# Designing an antibody against an Alicyclobacillus glutaredoxin family protein

The antibody Fv studied here covers a largely loop-built surface on a glutaredoxin family protein from Alicyclobacillus. A lysine-bearing loop runs across the patch, flanked by a cysteine-containing loop, a helix and a strand. All structures and binding outcomes here are computed, not measured.

Target sequence: MSSNPRVVVYSSPTCSDCNAGKKFLTEHNIDYVDHDVSQQSEADALKKLTGKSIVPTFVINDKILYGFAASREEIEGLLLKSRS

Starting design: VH: QVQLVQSGAEVKKPGASVKVSCKASGYTFTDYDIHWVRQAPGQGLEWMGTIDPRLGKTNYAQKFQGRVSMTRDTSTSTVYMELSSLRYEDTAVYYCAREEQPDKFYFYDDYYTYFEYWGQGTLVTVSS VL: QSVLTQPASVSGSPGQSITISCTGTSSDVRYLKYVSWYQQHPGKAPKLMIYEVSKRPSGVSSRFSGSKSGNTASLTISGLQAEDEADYYCFSTANPKSAVFGGGTKLTVL

Co-folded model of the target and the binder:
């Protein structure tokens, strides 16, 4: 069975690390759902999900990762290895 | 009422390991990271690292990489700090402290914290 | 190399104002953006006195104030009292992997 990983990103439009992460996903043709935490309902959902109000937050197959640059190696392992 | 209660004092020989516990109560355990800070006799506070109790993810000060291990047990709301290959200079009081969470989202690159709630401290003495 | 430098000791007389400095020596100015200050009496855990440079937690006397100018954060204690005799530490983070305390300052009340 082959399936694409489920990818969700919590982000803010003014967050450069967030934009770098979304650019990475787009350049590798990885579909993702973006949640803009400048909207209060999305910020509340993030707080409920993780207990932390940090962007970017990546949810990849239920694994939660904070920061794109800080988590880049793990993100690459989860998303690029799964294509093998 | 937020409370952090640590395990009792320990005496260890050089080369041994020590594992200190910190039991949290009065709040949702998995919502707040726990940090470890030590203080050698007559010395200042030294940050050792942190654990995210929801994810089990850790970050250690470089000085302690390879010798420190932080873990948690969500069923007992307890974090643990283990320091291996003990030396005489590891004699210190070890504190756990709860990371305060802001009400608003933060950019990871603009991350900050402070500690309002501290454990009572655990004296670890390394002697032959 | 210390990232946050504090004087080893300061002293003052009852009723005076004193200031404890915390100076960043790193080019990463983010270490001083969100400074907090801790008071520690002998044998006790540290107590948060100031967070986010200048905010006081509930229950901390208004005699304690914090400020920042350039790469130096300051804790000011006005109306100095005997119970203020303690060690004081500044603390900062840049990210979850990068946290540091200053070396500490012993305040003596004469």
């Amino acid at each position: 069975m082959s399936s694409n990983p489920r990818v969700v990103v919590y982000s803010s439009p003014t967050c450069s690390d967030c934009n770098a992460g979304k650019k990475f996903l787009t350049e590798h043709n990885i579909d993702y759902v973006d949640h803009d935490v400048s909207q209060q309902s999305e910020a509340d959902a993030l707080k409920k999900l993780t207990g932390k109000s940090i962007v970017p937050t990546f949810v990849i197959n239920d694994k939660i990762l904070y920061g794109f640059a800080a988590s880049r190696e793990e993100i690459e392992g989860l998303l690029l290895k799964s294509r093998s | 009422q937020v409370q952090l209660v640590q395990s009792g004092a320990e005496v260890k020989k050089p080369g041994a390991s020590v594992k200190v516990s910190c039991k949290a109560s009065g709040y949702t355990f998995t919502d707040y990271d726990i940090h470890w800070v030590r203080q050698a006799p007559g010395q200042g506070l030294e940050w050792m690292g942190t654990i995210d109790p929801r994810l089990g993810k850790t970050n250690y000060a470089q000085k302690f990489q390879g010798r420190v291990s932080m873990t948690r047990d969500t069923s007992t709301s307890t974090v643990y700090m283990e320091l291996s290959s003990l030396r005489y200079e590891d004699t210190a009081v070890y504190y756990c402290a709860r990371e305060e969470q802001p009400d608003k989202f933060y950019f990871y690159d603009d991350y900050y914290t402070y500690f309002e709630y501290w454990g009572q401290g655990t004296l670890v003495t390394v002697s032959s | 190399q210390s990232v946050l430098t504090q004087p080893a000791s300061v002293s003052g007389s009852p009723g005076q104002s004193i200031t404890i400095s915390c100076t960043g020596t790193s080019s990463d100015v983010r270490y001083l953006k969100y400074v907090s200050w801790y008071q520690q009496h002998p044998g006790k855990a540290p107590k948060l006195m100031i967070y986010e440079v200048s905010k006081r937690p509930s229950g901390v006397s208004s005699r304690f104030s914090g400020s920042k100018s350039g790469n130096t954060a300051s804790l000011t204690i006005s109306g100095l009292q005997a119970e203020d005799e303690a060690d004081y530490y500044c603390f900062s983070t840049a990210n979850p992997k990068s946290a540091v305390f200053g070396g500490g300052t012993k305040l003596t009340v004469l």

Positions are numbered sequentially along each chain, not by an antibody scheme. Initially, CDR-H3 pairs its backbone with target S53 and V55, while heavy-chain D33 and D52 form salt bridges with target K52. Each design is built on the running best and compared with it.

## Design 1: heavy-chain D52S, D103E and Y108R

Three heavy-chain mutations come together: D to S at position 52, D to E at 103 and Y to R at 108. D52 pairs with target K52, and D103 grazes target S53. Y108 rests against target I54, Y66, G67 and A70, its backbone bonded to V55.

This design is expected to be a much weaker binder and is dropped. No reliable pose emerges, though removing a salt bridge and putting charge on a largely nonpolar patch are both plausible costs.

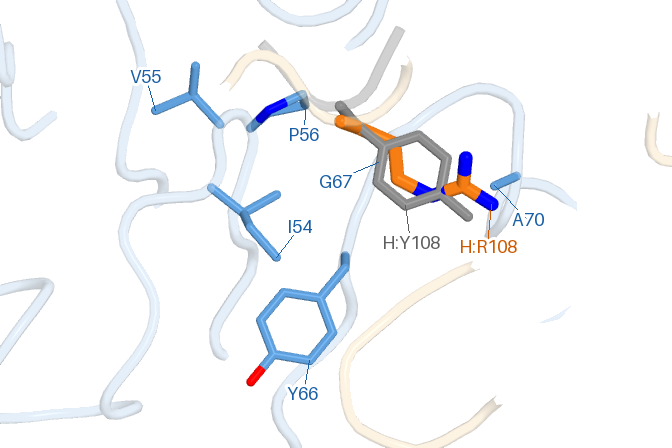
Heavy-chain Y108R near target I54, Y66, G67 and A70, with the old side chain gray, the new one orange and target residues blue. In every panel, a dashed line is a polar contact in that particular model; the text counts only contacts that most of the models share.

## Design 2: heavy-chain T58I and D110E, light-chain D28N

The heavy chain changes T to I at position 58 and D to E at 110, and the light chain D to N at 28. None of these residues touches the target consistently.

The design outperforms in silico and becomes the running best. The new residues also lack steady contacts, but heavy-chain K57 now hydrogen-bonds to the backbone of target I64, and heavy-chain D109 no longer sits near the like-charged target D17. The benefit is probably indirect, and no single mutation can claim it.

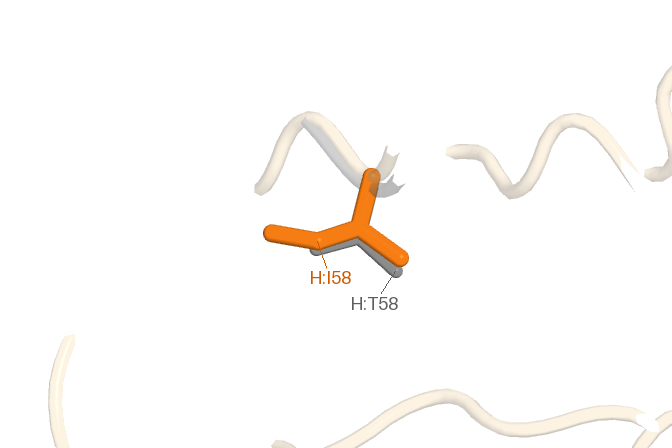
Heavy-chain T58I, with the old binder laid onto the new pose and no target residue close enough to draw.

## Design 3: heavy-chain P102S, light-chain S98T

Heavy-chain position 102, which brushes target K47, goes from P to S. Light-chain position 98, with no steady contact, goes from S to T.

The pair is predicted to be beneficial and is carried forward. The heavy-chain S102 backbone hydrogen-bonds to target K47. Heavy-chain K57 gains packing on target Y66 and light-chain P96 on target I54, while heavy-chain Y106 loses packing on target S53 and I54. A small, flexible residue may let CDR-H3 settle, although neither mutation is tested alone.

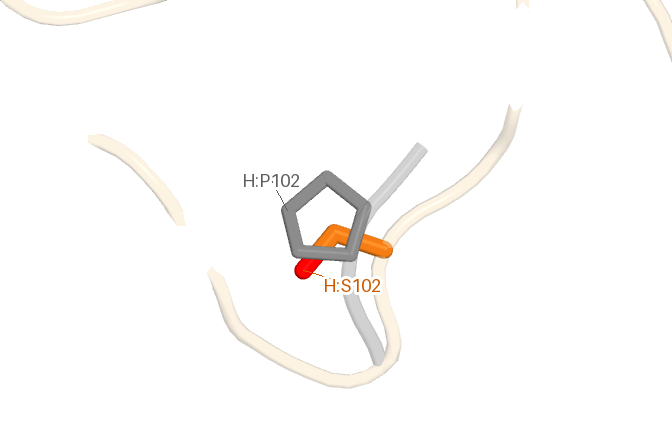
Heavy-chain P102S, with no target residue close enough to draw.

## Design 4: heavy-chain D33L, R54K and E99K

The heavy-chain mutations are D to L at position 33, R to K at 54 and E to K at 99. D33 forms a salt bridge with target K52, R54 leans on target T50, and E99 lightly touches target K52.

Predicted to bind far more weakly, this design is discarded. Its pose is too uncertain to read, but trading two acids near a target lysine for a leucine and a positive charge probably spoils the electrostatic match.

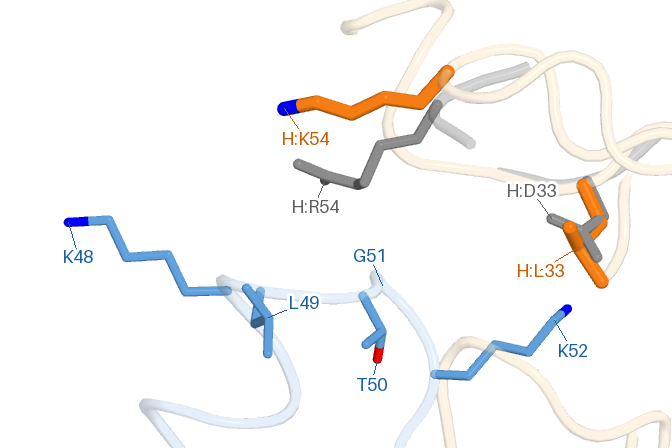
Heavy-chain R54K and D33L near target T50, G51 and K52, with the variant laid onto the earlier design's pose.

## Design 5: heavy-chain S102F and F107W

Here the heavy chain takes S to F at position 102 and F to W at 107. S102 supplies the backbone bond to target K47, and F107 covers target T14, C15 and V55.

The design underperforms badly in silico and is not kept. F102 merely grazes target K47 and S53, and W107 retains target T14 and C15 but loses V55. Added bulk at either position may disturb the loop's fit.

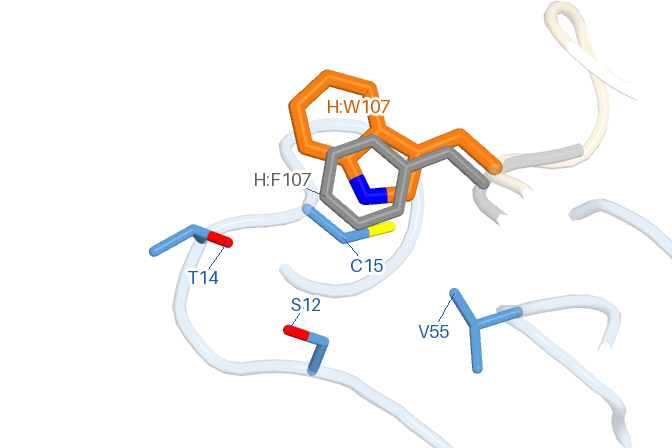
Heavy-chain F107W beside target T14, C15 and V55.

## Design 6: heavy-chain D33T, F105P and Y108T

This heavy chain carries D to T at position 33, F to P at 105 and Y to T at 108. D33 pairs with target K52, F105 contacts target S12, V37, S53 and V55, and Y108 spans target I54, Y66, G67 and A70.

The combination is predicted to be strongly deleterious, so the running best stands. T33 offers target K52 only a hydrogen bond, and P105 keeps just target V37 and S53. T108 holds its backbone bond but packs only against target G67. These losses probably add up.

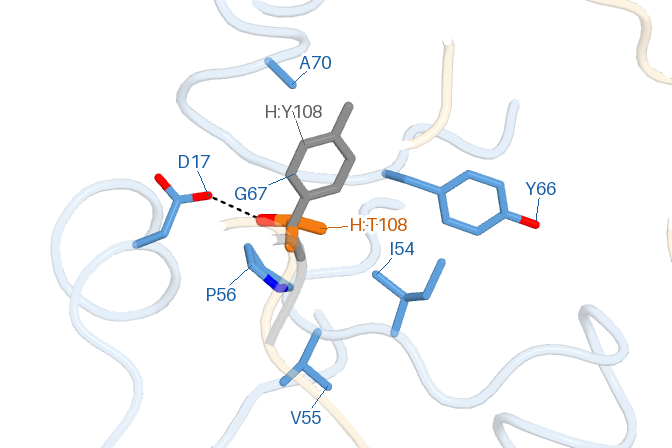
Heavy-chain Y108T near target I54, Y66, G67 and A70.

## Design 7: heavy-chain Q101P and Y108G

Heavy-chain position 101 changes from Q to P, and 108 from Y to G. Q101 skims target K47, G51 and K52, while Y108 covers the patch between target I54 and A70.

A much weaker binder is expected, and both mutations are dropped. P101 has no steady contact, and G108 keeps only the backbone bond to target V55. Losing the ring's packing is a likely cause, though proline may also distort the loop.

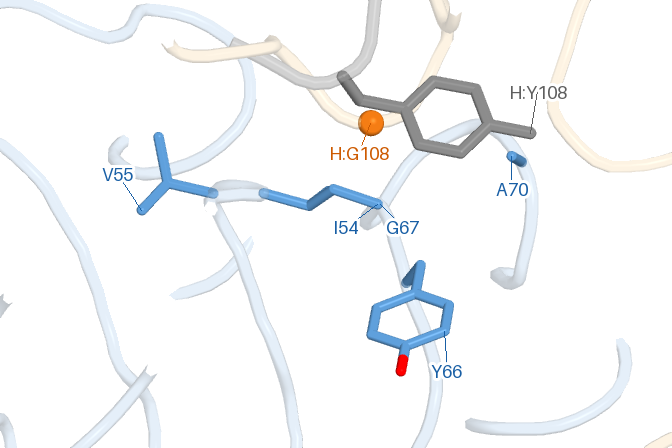
Heavy-chain Y108G near target I54, V55, Y66 and A70.

## Design 8: heavy-chain Y106L and F107L

The heavy chain receives Y to L at position 106 and F to L at 107. Y106 makes backbone hydrogen bonds with target S53 and V55, and F107 lies on target T14, C15 and V55.

This design underperforms in silico and is set aside. L106 preserves the backbone bonds, but L107 packs only on target C15. Heavy-chain Y108 loses its packing on target I54 and its bond to V55, suggesting that the disturbance spreads along the loop.

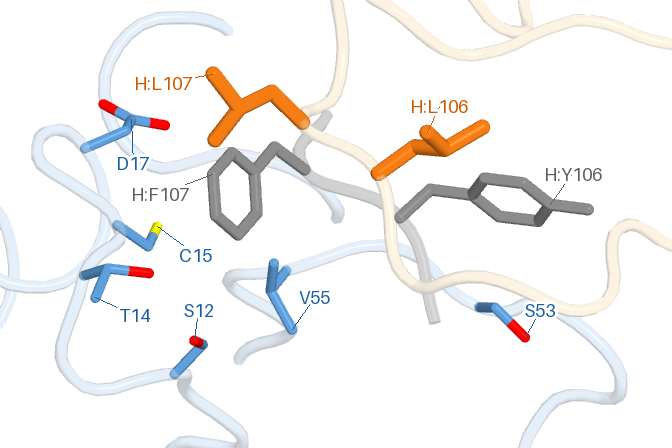
Heavy-chain F107L and Y106L near target T14, C15, S53 and V55.

## Design 9: heavy-chain D52N

The only mutation is D to N at heavy-chain position 52, which in the running best makes just glancing contact with target T50, K52 and Y66.

It is predicted to be neutral and is not adopted. N52 hydrogen-bonds to the backbone of target T50. That bond may offset the lost charge, particularly with heavy-chain D33 still available to the target's lysine.

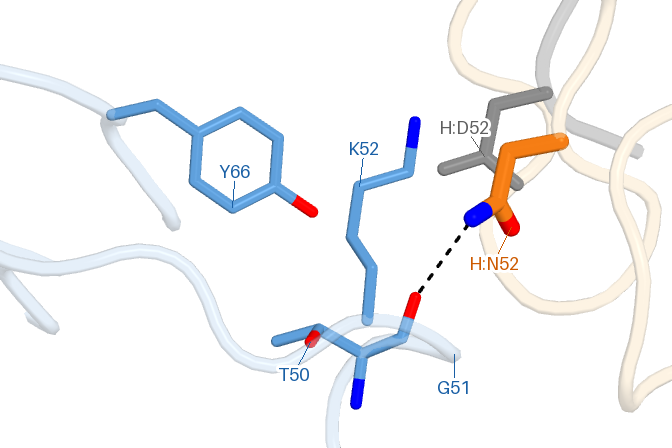
Heavy-chain D52N among target T50, K52 and Y66.

## Design 10: heavy-chain F107S

Heavy-chain position 107 goes from F to S, replacing the ring that sits on target T14, C15 and V55.

The design is predicted to bind more weakly and is left behind. S107 only brushes target V55, and neighboring contacts rearrange, with heavy-chain Y108 losing its packing on target I54. A small polar side chain probably cannot supply the nonpolar cover that suits target C15.

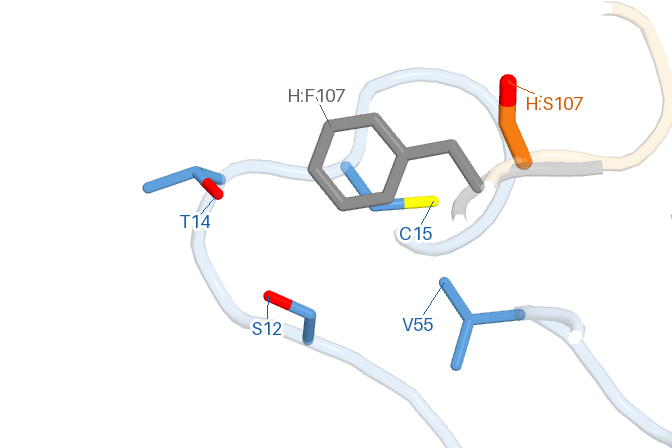
Heavy-chain F107S near target T14, C15 and V55.

## Design 11: heavy-chain D31N and D33L

Two heavy-chain acids change: D to N at position 31 and D to L at 33. D31 grazes target G51, and D33 forms its salt bridge with target K52.

This is expected to be a far weaker binder and is not retained. N31 still grazes target G51, while L33 packs against target K52 without balancing its charge. The lost salt bridge is the likelier cause, although the mutations are not separated.

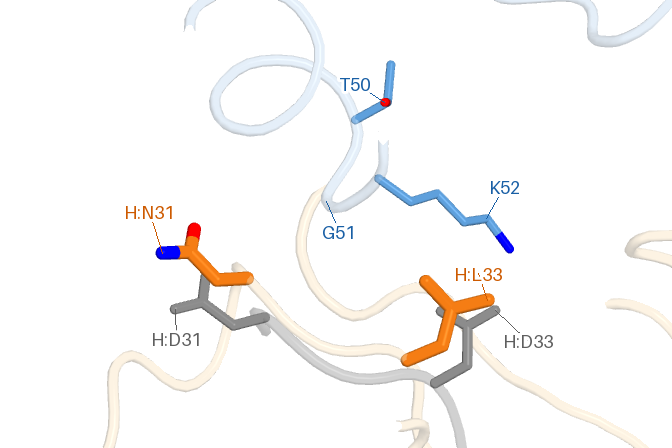
Heavy-chain D33L and D31N beside target T50, G51 and K52.

## Design 12: heavy-chain L55A, D103T and Y108P

The heavy chain changes L to A at position 55, D to T at 103 and Y to P at 108. L55 contacts target I64, and D103 lightly touches target K47. Y108 combines broad packing with a backbone bond to target V55.

The set is predicted to be highly deleterious and is dropped. No dependable pose results. Proline lacks both an aromatic ring and a backbone NH, so it may undermine both roles of position 108, while alanine offers target I64 less surface.

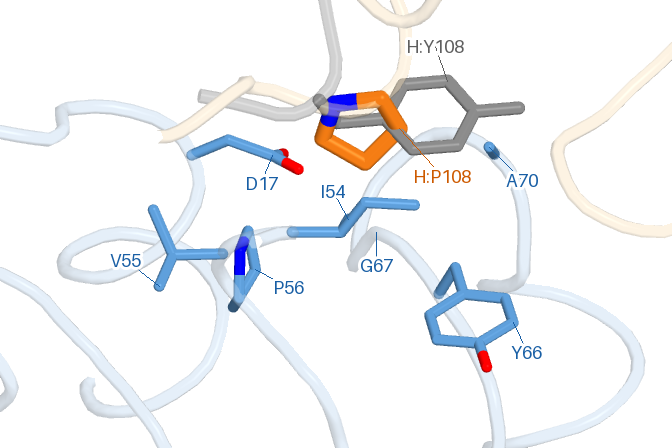
Heavy-chain Y108P near target I54, V55, Y66 and A70.

## Design 13: heavy-chain Y106D

The mutation is Y to D at heavy-chain position 106, whose backbone bonds to target S53 and V55.

Alone, it underperforms by a wide margin in silico and is discarded. The backbone bonds survive, but heavy-chain D109 again approaches target D17, and heavy-chain K57 loses its packing on target Y66. These shifts explain little of so large a drop. The tyrosine may support the loop's shape, or extra negative charge may be unwelcome.

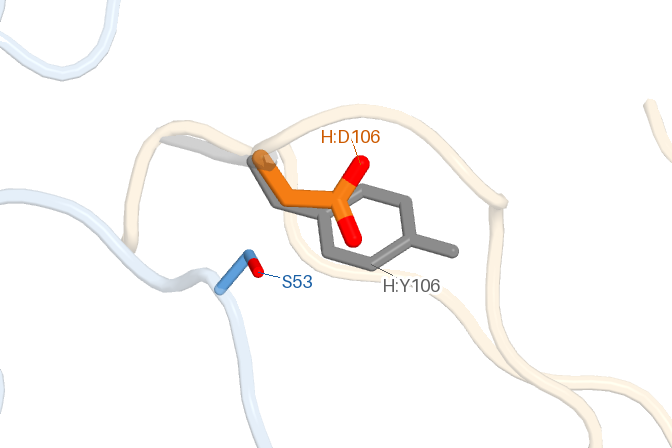
Heavy-chain Y106D beside target S53.

## Design 14: heavy-chain F105V

Heavy-chain position 105 changes from F to V. The phenylalanine contacts target S12, V37, S53 and V55.

This design is predicted to bind more tightly and becomes the running best. V105 keeps target V37, S53 and V55, giving up only S12. No new contact explains the gain, but a compact, branched side chain may fit with less strain.

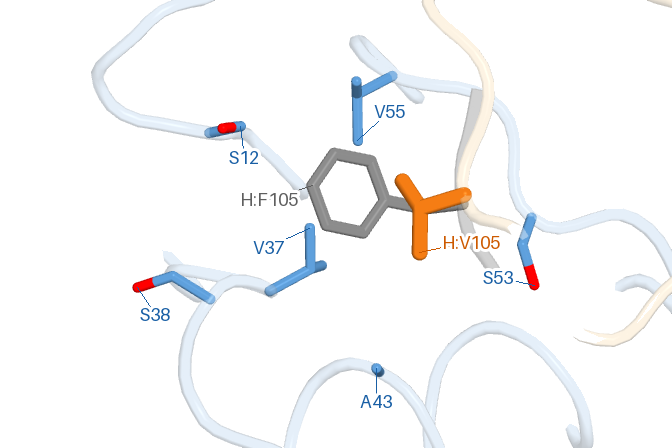
Heavy-chain F105V among target S12, V37, S53 and V55.

## Design 15: heavy-chain F107V

Heavy-chain position 107 goes from F to V. In the current running best, its ring rests on target C15 and V55.

The predicted effect is neutral, and F107 stays. V107 packs only on target C15. Nonpolar contact there may suffice alongside heavy-chain V105. Leucine also kept that contact in a design that underperformed, but with a second mutation and a different background.

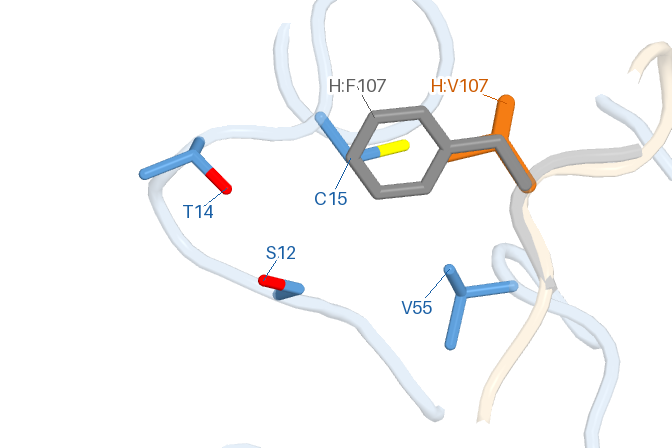
Heavy-chain F107V near target C15 and V55.

## Design 16: heavy-chain K57V, Y106S and Y108W

The heavy-chain mutations are K to V at position 57, Y to S at 106 and Y to W at 108. K57 bonds to the target I64 backbone and leans on Y66. Y106 pairs with target S53 and V55, and Y108 covers target I54, Y66, G67 and A70.

Much weaker binding is predicted, leaving the running best unchanged. V57 has no steady contact, S106 keeps its backbone bonds, and W108 loses target Y66. Heavy-chain S102 also releases target K47. With several losses at once, tryptophan cannot be judged separately.

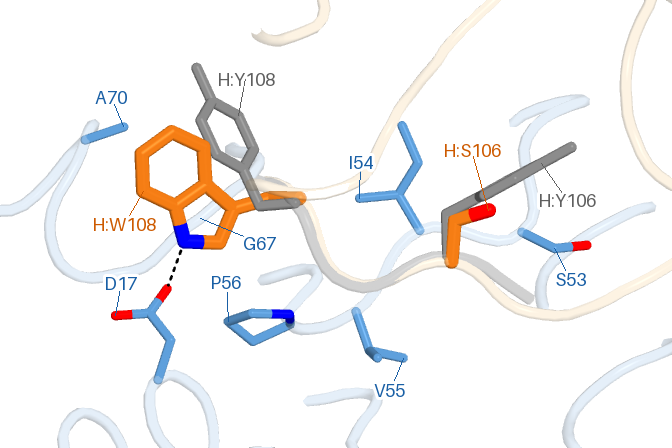
Heavy-chain Y108W and Y106S near target S53, I54, V55 and A70.

## Design 17: heavy-chain Y108V, light-chain P96F

Heavy-chain position 108 changes from Y to V, and light-chain position 96 from P to F. Both old residues touch target I54, and Y108 also reaches target Y66, G67 and A70.

The design underperforms severely in silico and is dropped. Heavy-chain V108 keeps its backbone bond and packs on target I54, V55, P56 and G67, but not Y66 or A70. Light-chain F96 contacts target I54 and Y66. A ring supplied from the light chain apparently does not replace the tyrosine, or brings its own cost.

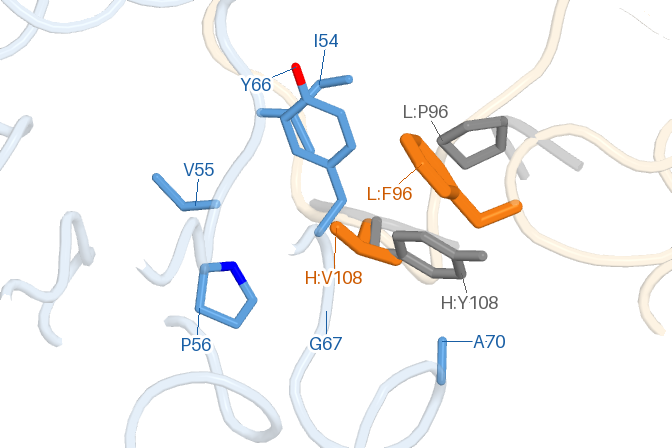
Heavy-chain Y108V and light-chain P96F near target I54, P56, Y66 and G67.

## What the predictions favor

Design 14 is the overall best, expected to be a much stronger binder than the start, with a confidently modelled interface. It carries heavy-chain T58I, P102S, F105V and D110E, plus light-chain D28N and S98T.

Final sequence: VH: QVQLVQSGAEVKKPGASVKVSCKASGYTFTDYDIHWVRQAPGQGLEWMGTIDPRLGKINYAQKFQGRVSMTRDTSTSTVYMELSSLRYEDTAVYYCAREEQSDKVYFYDEYYTYFEYWGQGTLVTVSS VL: QSVLTQPASVSGSPGQSITISCTGTSSNVRYLKYVSWYQQHPGKAPKLMIYEVSKRPSGVSSRFSGSKSGNTASLTISGLQAEDEADYYCFSTANPKTAVFGGGTKLTVL

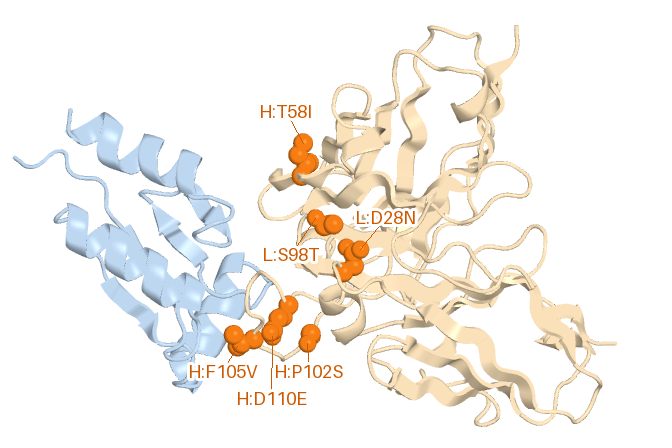
The whole final complex, with the target pale blue, the binder pale orange and side chains that differ from the start as orange spheres.

The predictions favor a CDR-H3 that pairs its backbone with target S53 and V55, with tyrosines at heavy-chain positions 106 and 108. Y108 covers target I54, Y66, G67 and A70. Every design replacing it underperforms heavily, though always with other mutations. Heavy-chain 105 favors compact valine against target V37, and 107 suits phenylalanine or valine against target C15.

Around this core, the predictions favor an acid at heavy-chain 33 for target K52, again on evidence from combined mutations. Heavy-chain D52 also forms a salt bridge with that lysine in the final model, but tolerates asparagine. Heavy-chain S102 at target K47, heavy-chain L55 and K57 at target I64, and light-chain P96 at target I54 complete the rim.

The changes to avoid are aspartate at heavy-chain 106, serine at 107 and, less certainly, stripping the acids around target K52 or adding bulk at heavy-chain 102. Intact backbone bonds alone do not preserve predicted binding.